# Antibody recognition of a helix-turn-helix regulator

The target is a helix-turn-helix transcriptional regulator from Paenibacillaceae, possibly a single domain of the full protein. Its binding site is largely helical and mixes hydrophobic and charged side chains. The binder is an antibody Fv. All complexes described here are computer models, so structures and outcomes alike are predicted rather than measured.

Target sequence: MEKVNIETNFERLAEKHRLTQREKEILSYWMRDYDYKHIGILLGISHHTVKVHISRINLKLQVNSKASLILKLISA

Starting antibody: VH: EVQLVESGGGLVQPGGSLRLSCATSGYISIFSFFHWMRQAPGKGLEWVAGINLLTLSTSHNQRFMDRFTISVDKSTSTAYMQMNSLRAEDTAVYYCARDNAGLFSKRPFALAVWGQGTLVTVSS VL: DIQMTQSPSSLSASVGDRVTITCRASQDVSKFVNWYQQKPGKAPKLLIYYTDNLESGVPSRFSGSGSGTDYTLTISSLQPEDFATYYCQQLYSTLLTFGQGTKVEIK

Modelled complex:
Amino acid sequence: MEKVNIETNFERLAEKHRLTQREKEILSYWMRDYDYKHIGILLGISHHTVKVHISRINLKLQVNSKASLILKLISA
Amino acid sequence: EVQLVESGGGLVQPGGSLRLSCATSGYISIFSFFHWMRQAPGKGLEWVAGINLLTLSTSHNQRFMDRFTISVDKSTSTAYMQMNSLRAEDTAVYYCARDNAGLFSKRPFALAVWGQGTLVTVSS
Amino acid sequence: DIQMTQSPSSLSASVGDRVTITCRASQDVSKFVNWYQQKPGKAPKLLIYYTDNLESGVPSRFSGSGSGTDYTLTISSLQPEDFATYYCQQLYSTLLTFGQGTKVEIK
């Protein structure tokens, strides 16, 4: 599996599902295995707010776990 | 092989400007960050600025009082640093670097790929 | 701003010695610390990321440990090619900072 394919699919899914710039930013950190507390520190927002964004990203992408997200990126 | 090549260094008078370039010779991930560091002769490493390639968000070391700004041209995979109002204390080797992040590692901001540096000398 | 303070600033050791370099952060950085090696005239090289993960191609004599504010780079059996300056770096905040460096000299 090539990392280039995953990156192309990330951009395609973000465009297709109309992720905001903030959602793309959070998703990119989430995919890099940052936890929601650290993402909050990096973006200057509360970790609760990060959890809300991740939930909304999951809803937009129709997934419910990081594993499901990865599978969607692989198969897109 | 991914390589980073800095260019644009040289001799400049105090108050002058330079634009540094950091070009990649290979593919770079959309998840990568570019960073500029500097190292004055005989001194340690100092972070100057960074840019997120996915979102183009930037961060800057405020010690330079906004005299240095970072940007990227995605079409050429080249990062830039505009340096204005240069002072003698800005004399240093300037390095660009990027992470080599993967999907399941805590590698972001782990600067795995460095250029060889470009010398900036600010002197009367 | 998160300051990173390395100690010692320099050291001399013999081939085969165990060398320990410490780095103290001004606040808890939750293991977000990297270590770099820089040889004279060369760009820095990543050794260890996220406290204790060895970068690919780095000899196993290098190791890292720590938590909270206190972090350590260890070279278990110093080799002649390990003459270099070593830097810690925090990546906990959006403003990256490096330690001031530790110069390792080999007798």
């Amino acid at each position: 599996m090539e990392k280039v394919n995953i990156e192309t699919n990330f951009e395609r899914l973000a465009e297709k599902h109309r992720l905001t710039q903030r959602e793309k930013e959070i998703l990119s950190y989430w995919m890099r295995d940052y936890d929601y507390k650290h993402i909050g520190i990096l973006l200057g927002i509360s970790h609760h707010t990060v959890k809300v964004h991740i939930s909304r990203i999951n809803l937009k992408l129709q997934v419910n776990s990081k594993a499901s997200l990865i599978l969607k990126l692989i198969s897109a | 092989e991914v390589q980073l090549v800095e260019s644009g260094g040289g001799l400049v008078q105090p108050g002058g400007s330079l634009r540094l370039s950091c070009a990649t010779s290979g593919y770079i991930s959309i998840f990568s960050f570019f960073h500029w560091m500097r190292q004055a002769p005989g001194k340690g490493l100092e972070w100057v600025a960074g840019i997120n390639l996915l979102t183009l968000s930037t961060s800057h070391n405020q010690r330079f009082m906004d005299r240095f700004t970072i940007s990227v041209d995605k079409s050429t995979s080249t990062a830039y640093m505009q340096m204005n109002s240069l002072r003698a204390e800005d004399t240093a080797v300037y390095y660009c670097a990027r992470d080599n992040a993967g999907l399941f590692s805590k590698r972001p901001f782990a600067l795995a790929v460095w250029g060889q540096g470009t010398l900036v000398t600010v002197s009367s | 701003d998160i300051q990173m303070t390395q100690s010692p600033s320099s050291l001399s050791a013999s081939v085969g010695d165990r060398v320990t370099i410490t780095c103290r952060a001004s606040q808890d950085v939750s293991k977000f610390v990297n270590w770099y090696q820089q040889k004279p005239g060369k760009a820095p090289k990543l050794l260890i990321y996220y406290t204790d993960n060895l970068e690919s191609g780095v000899p196993s004599r290098f190791s890292g440990s720590g938590s909270g504010t206190d972090y350590t780079l260890t070279i278990s059996s110093l080799q002649p090619e390990d003459f270099a300056t070593y830097y810690c770096q925090q990546l906990y905040s959006t403003l990256l900072t490096f330690g001031q460096g530790t110069k390792v000299e080999i007798k």

Numbering runs sequentially along each chain. Antibody residues are labelled VH or VL, and unlabelled residues belong to the target. Initially, CDR-H1 lies against Glu7, Phe10 and Glu11, CDR-H2 reaches Lys24 and Glu25, and CDR-H3 spans Ile6, Met31, Arg32 and Ile70. VL meets Tyr34, His38 and Ile41. Each trial is compared with the parent sequence, the best design up to that point.

## VH Ile30 to Leu and VL Phe32 to Tyr

The predicted effect of these mutations is negative. VH Leu30 keeps the contacts with Glu7 and Glu11, and VL Tyr32 still lies against Tyr34 and His38. Nearby, VH Tyr27 loses Val4 while VH Phe109 gains Arg32 and Tyr34. The contacts offer no clear explanation.

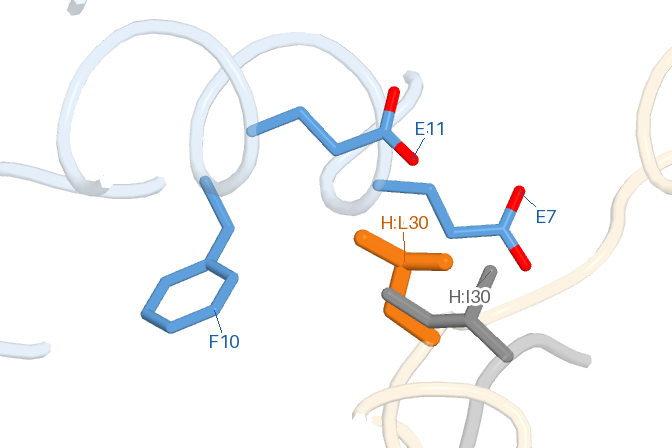
VH Ile30 to Leu beside Glu7, Phe10 and Glu11, with the old side chain gray, the new one orange and target residues blue. Each close-up shows one of several predicted models, with close polar atoms joined by dashes; the discussion ignores those that don't recur across predictions.

## VH Ser32 to Glu and VH Phe104 to Ile

This variant is a poorer predicted binder. Neither residue at VH 32 makes steady target contact, and VH Ile104 touches Ile70 as the phenylalanine does. However, the backbone hydrogen bond from VH Phe31 to Arg32 disappears, which may contribute to the decline.

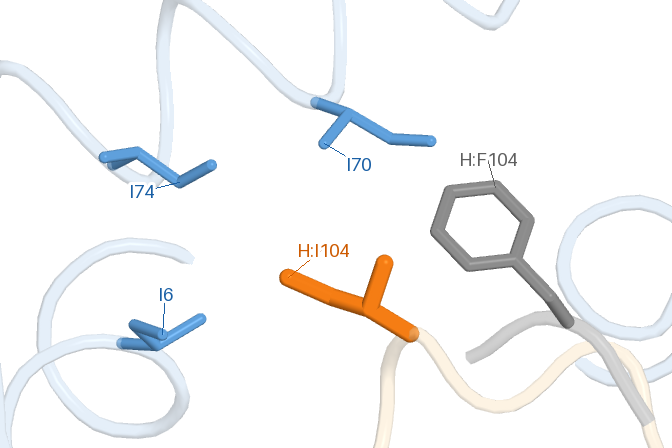
VH Phe104 to Ile near Ile6, Ile70 and Ile74, with the old binder superimposed on the new pose.

## VH Phe31 to Leu and VL Ser93 to Gly

Together these mutations are predicted to be deleterious. In CDR-H1, VH Phe31 covers Glu7, Phe10 and Ser28, but leucine retains only Ser28 and the backbone bond to Arg32. VL 93 remains peripheral, although neighboring VL Tyr92 loses its backbone bond to His38. Removing the broad aromatic face plausibly costs more than a new salt bridge from VH Lys74 to Glu11 returns.

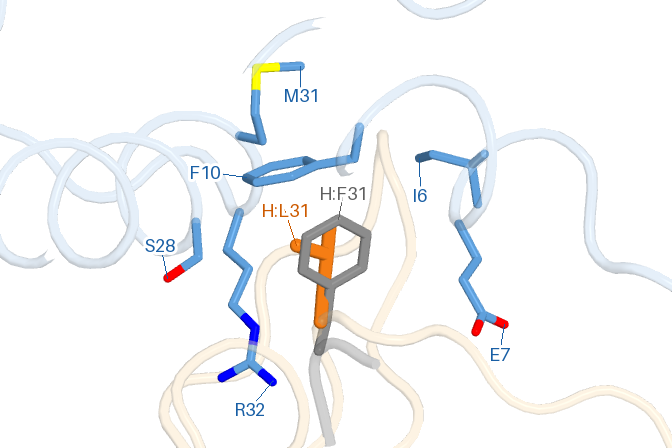
VH Phe31 to Leu among Glu7, Phe10, Ser28 and Arg32.

## VH Ser29 to Asn and VH Thr55 to His

The predicted effect is negative. VH Asn29 touches Glu7 but lacks the hydrogen bond made by serine. In CDR-H2, VH His55 adds Gln21 to the existing Glu25 contact. That extra reach may not compensate for the lost bond to the carboxylate.

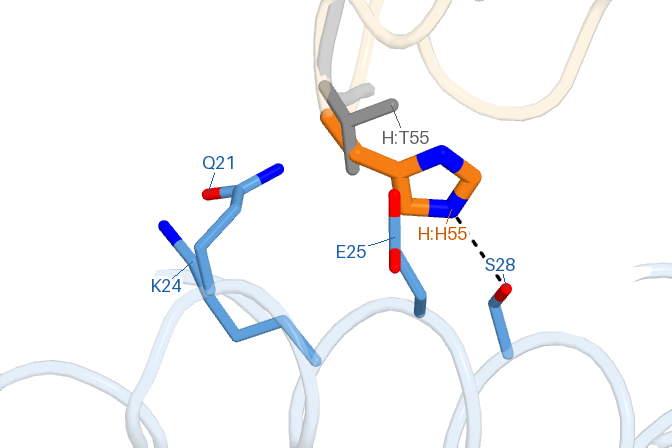
VH Thr55 to His beside Gln21, Lys24 and Glu25.

## VH Ser32 to Arg and VH Lys106 to Leu

These mutations give a poorer predicted binder, with no reliably modelled complex. In the parent sequence, VH Ser32 has no steady contact and VH Lys106 only grazes Arg32 and Asp33. Without a dependable pose, the cause cannot be traced.

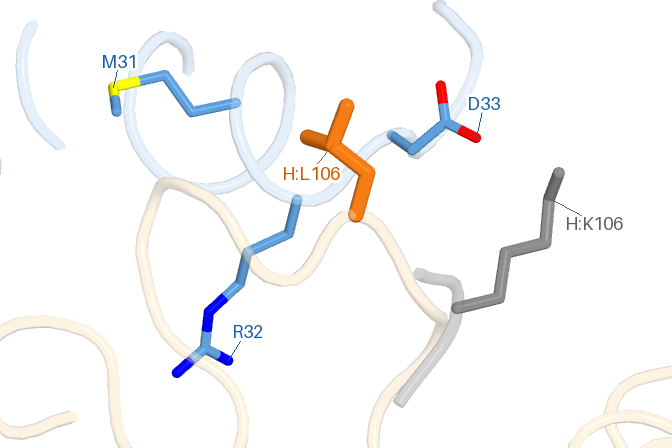
VH Lys106 to Leu near Arg32 and Asp33, with the variant superimposed on the parent's pose.

## VH Ser105 to Pro and VL Phe32 to Leu

The pair is predicted to be deleterious, and the binding pose is uncertain. VH Ser105 originally skims Arg32, while VL Phe32 rests against Tyr34 and His38. Proline may constrain CDR-H3, or leucine may fit those rings less well; the trial cannot separate these possibilities.

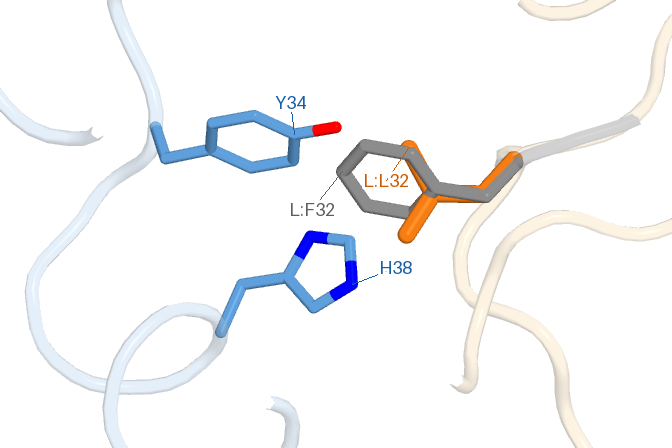
VL Phe32 to Leu beside Tyr34 and His38, with the variant superimposed on the parent's pose.

## VL Tyr92 to Trp and VL Thr94 to Leu

These CDR-L3 mutations are predicted to be neutral. VL Trp92 preserves the contacts with His38 and Ile41 and the backbone bond to His38, suggesting room for another large ring. VL Leu94 settles against Leu42, which threonine only brushes, while VH Tyr27 loses Val4. The parent sequence is kept.

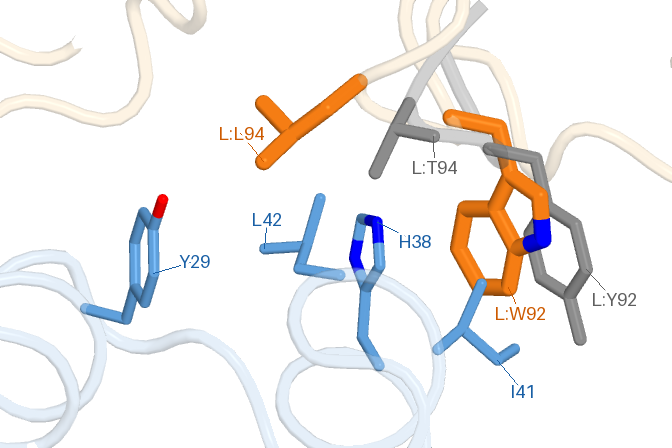
VL Tyr92 to Trp and VL Thr94 to Leu alongside His38, Ile41 and Leu42.

## VH Ile30 to Arg and VH Leu103 to Ile

The result is a poorer predicted binder. VH Arg30 forms a salt bridge with Glu11 but gives up both the packing and the backbone bond to Glu7. VH Ile103 keeps Ile6 and Met31 and adds Phe10. An exposed ion pair, which competes with water, may be poor compensation for losing Glu7.

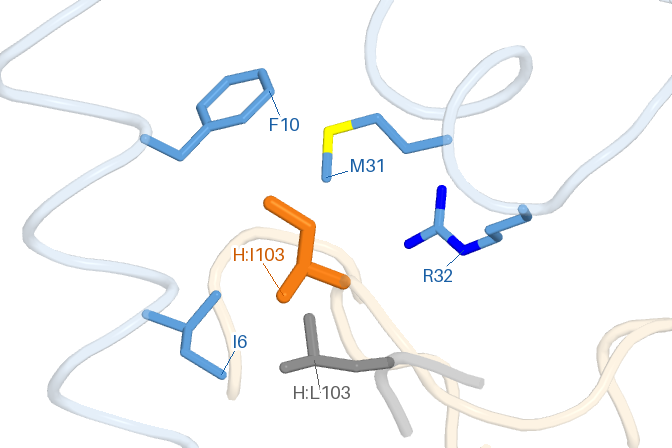
VH Leu103 to Ile among Ile6, Phe10 and Met31, with the old binder superimposed on the new pose.

## VH Leu103 to Gln and VL Tyr92 to His

This combination has a negative predicted effect. Polar VH Gln103 leaves the hydrophobic Ile6 and Met31 for Glu7. The smaller VL His92 loses His38, including the backbone bond, and only grazes Ile41 and Leu42. Either loss of nonpolar packing could account for the result.

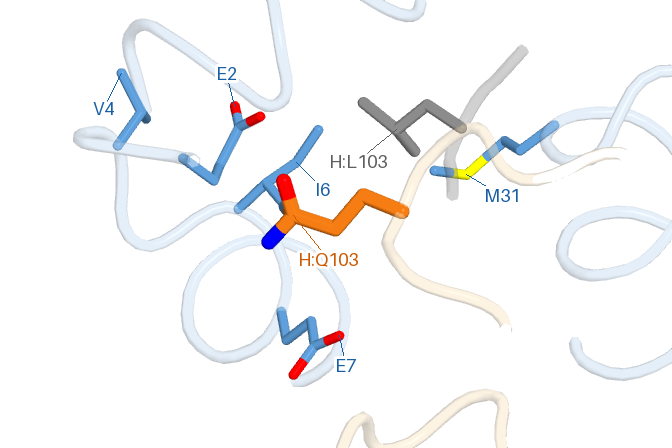
VH Leu103 to Gln near Ile6, Glu7 and Met31.

## VH Ile30 to Arg and VH Phe33 to Leu

These CDR-H1 mutations are predicted to be deleterious, and the model yields no trustworthy pose. They replace the isoleucine lying against Glu7 and Glu11 and a phenylalanine that lightly touches Tyr29 and Arg32. Both variants carrying VH Arg30 fare poorly, though neither isolates it.

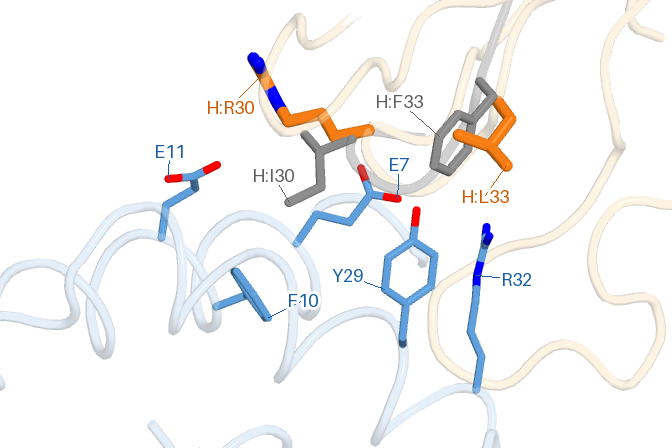
VH Ile30 to Arg and VH Phe33 to Leu near Glu7, Glu11, Tyr29 and Arg32.

## VH Ser57 to Val and VH Asp99 to Glu

The variant is a poorer predicted binder. VH Val57 contacts Gln21, whereas serine just reaches Glu25. VH Glu99 forms a salt bridge with Arg32, where the shorter aspartate has no steady partner. These apparent gains leave the outcome unexplained.

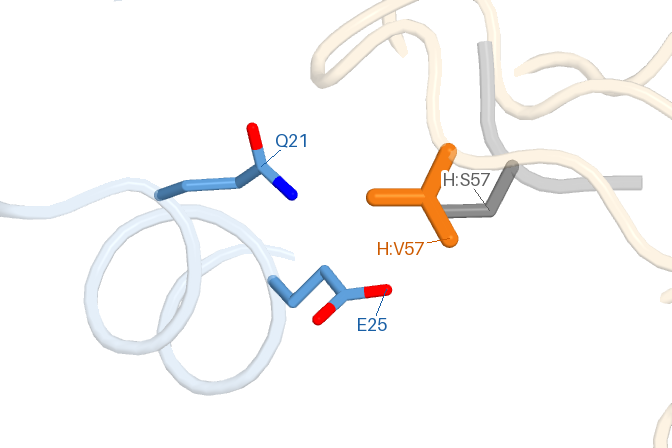
VH Ser57 to Val beside Gln21 and Glu25.

## VH Pro108 to Met and VL Thr94 to Pro

The predicted effect is positive. In CDR-H3, VH Met108 keeps Arg32 and Tyr34 and extends to Tyr29, as suits a flexible side chain that packs well with aromatic rings. VL Pro94 makes firmer contact with Leu42 than threonine does. Leucine achieves that too in a neutral variant, so this contact alone may be insufficient. Both mutations enter the parent sequence.

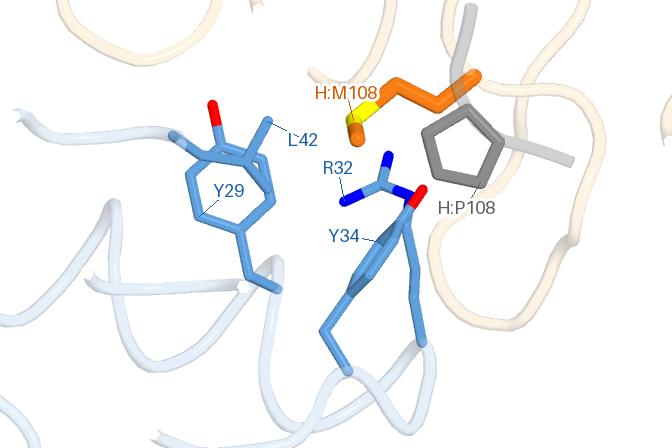
VH Pro108 to Met among Tyr29, Arg32 and Tyr34.

## VH Ser32 to Asn and VH Thr55 to Val

These mutations are predicted to be beneficial. In the updated parent, VH Thr55 packs against and hydrogen bonds to Gln21 and Glu25. Valine, similar in shape, keeps the packing without the bonds, so compact fit may matter more here than polarity. VH Asn32 has no steady target contact, but VH Ser105 gains a backbone bond to Arg32. Credit cannot be divided, and both mutations are carried forward.

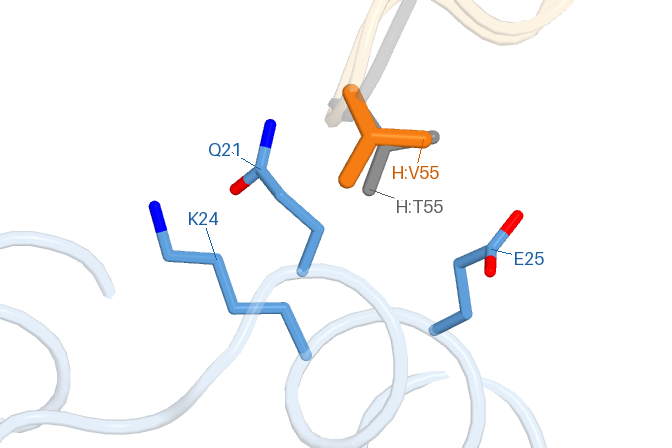
VH Thr55 to Val beside Gln21, Lys24 and Glu25.

## VH Ser57 to Phe and VH Gly102 to Lys

This pair is predicted to be strongly deleterious. VH Ser57 now hydrogen bonds to Glu25, which phenylalanine cannot reproduce. VH Lys102 loses glycine's backbone bond to Arg32 and brings a positive charge near it. The disturbance appears to spread along CDR-H3: VH Leu103 loses Phe10, VH Phe104 loses Ile74, and VH Ser105 loses its bond to Arg32.

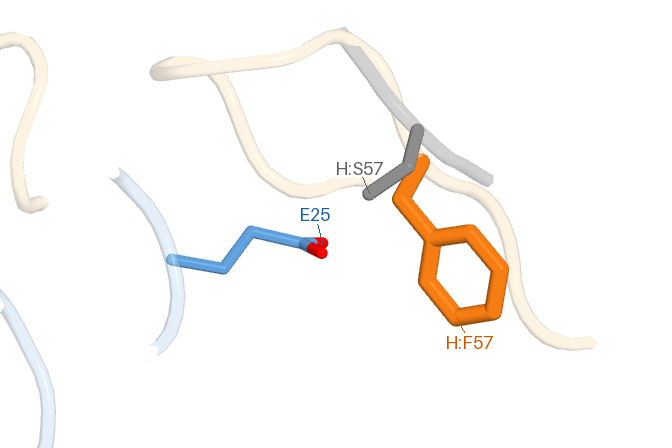
VH Ser57 to Phe beside Glu25.

## VH Tyr27 to Phe and VH Phe104 to Leu

A poorer predicted binder results. Without its hydroxyl, VH Phe27 cannot hydrogen bond to Glu7 and scarcely reaches it. VH Phe104 by now spans Ile6, Met31, Ile70 and Ile74, of which leucine retains only Met31. As with isoleucine earlier, a smaller aliphatic group may fill this hydrophobic patch less well.

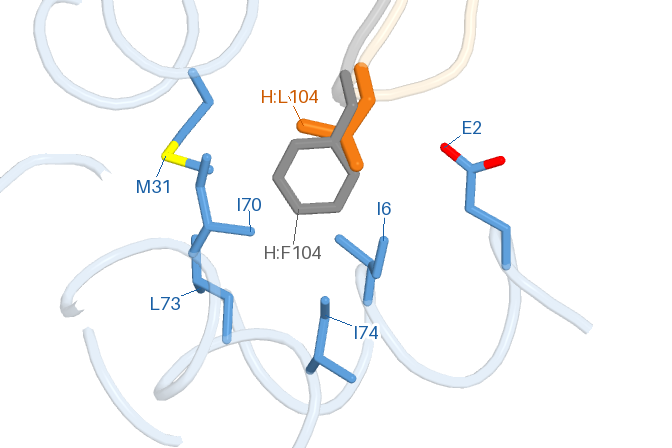
VH Phe104 to Leu among Ile6, Met31, Ile70 and Ile74.

## VH Ile30 to Met and VL Leu91 to Val

The variant is a better predicted binder. VH Met30 retains Glu7 and Glu11 and adds Phe10, perhaps because its unbranched, uncharged chain adapts to the helix better than leucine or arginine. Neither residue at VL 91 steadily contacts the target, though an indirect contribution is possible. VH Ser105 loses its bond to Arg32, which therefore seems dispensable. Both mutations join the parent sequence.

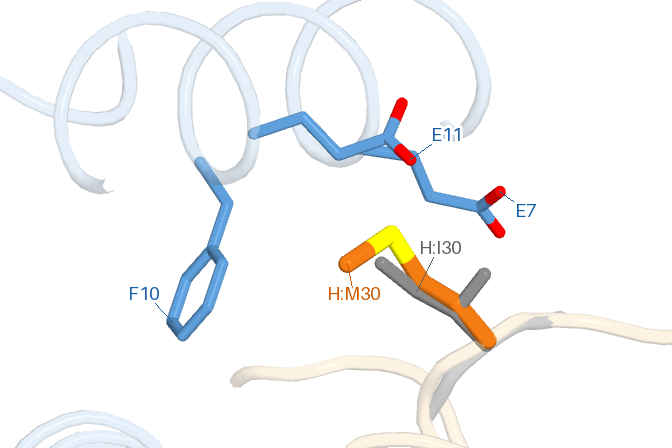
VH Ile30 to Met beside Glu7, Phe10 and Glu11.

## VH Phe31 to Asp and VH Leu103 to Asp

The predicted effect is strongly negative, and the pose shifts. VH Asp31 forms a salt bridge with Arg32 but loses Phe10 and sits close to the like-charged Glu7. VH Asp103 abandons Ile6, Phe10, Ser28 and Met31. Carboxylates are costly to strip of water, which probably makes them ill-suited to this largely nonpolar surface.

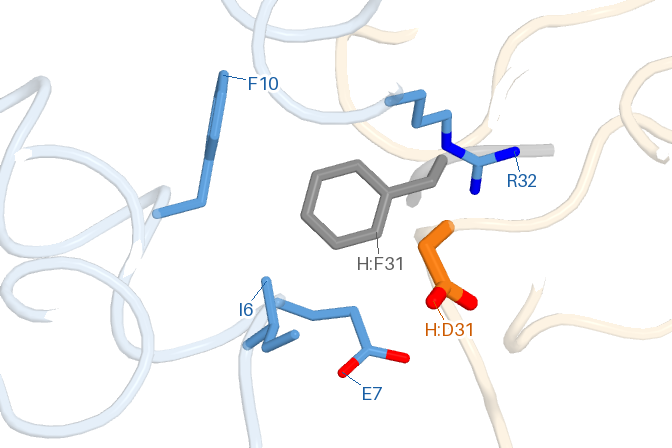
VH Phe31 to Asp among Ile6, Glu7, Phe10 and Arg32.

## What the target favors

The best design combines VH Met30, Asn32, Val55 and Met108 with VL Val91 and Pro94. It is a far better predicted binder than the starting antibody, and its interface is modelled with confidence.

Final antibody: VH: EVQLVESGGGLVQPGGSLRLSCATSGYISMFNFFHWMRQAPGKGLEWVAGINLLVLSTSHNQRFMDRFTISVDKSTSTAYMQMNSLRAEDTAVYYCARDNAGLFSKRMFALAVWGQGTLVTVSS VL: DIQMTQSPSSLSASVGDRVTITCRASQDVSKFVNWYQQKPGKAPKLLIYYTDNLESGVPSRFSGSGSGTDYTLTISSLQPEDFATYYCQQVYSPLLTFGQGTKVEIK

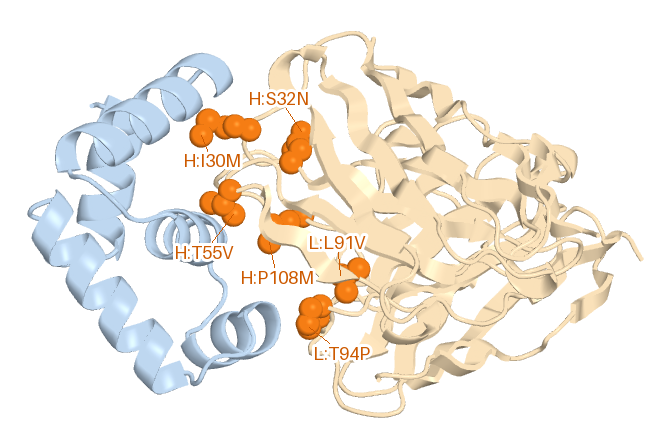
The final complex, with the target pale blue, the binder pale orange and side chains that differ from the start as orange spheres.

Because every trial pairs mutations, individual preferences are inferences. The predictions favor hydrophobic coverage of Ile6, Phe10, Met31, Ile70 and Ile74, supplied by aromatic rings at VH 31 and 104, leucine at VH 54 and 103, and methionine at VH 30. Alongside, they favor methionine at VH 108 against Tyr29 and Tyr34, compact valine at VH 55, phenylalanine at VL 32, a large aromatic at VL 92 beside His38, and proline at VL 94 against Ile41 and Leu42.

The target's charged residues appear best met by neutral hydrogen-bonding groups: the hydroxyls of VH Tyr27 and Ser29 for Glu7, VH Ser57 for Glu25, and the backbones of VH Phe31 and Gly102 for Arg32. The predictions argue against removing those hydroxyls, shrinking the aromatic anchors, enlarging VH Gly102, or putting polar groups into the hydrophobic patch. They also discourage trading packing for charge, since no variant that gains a salt bridge is a better predicted binder.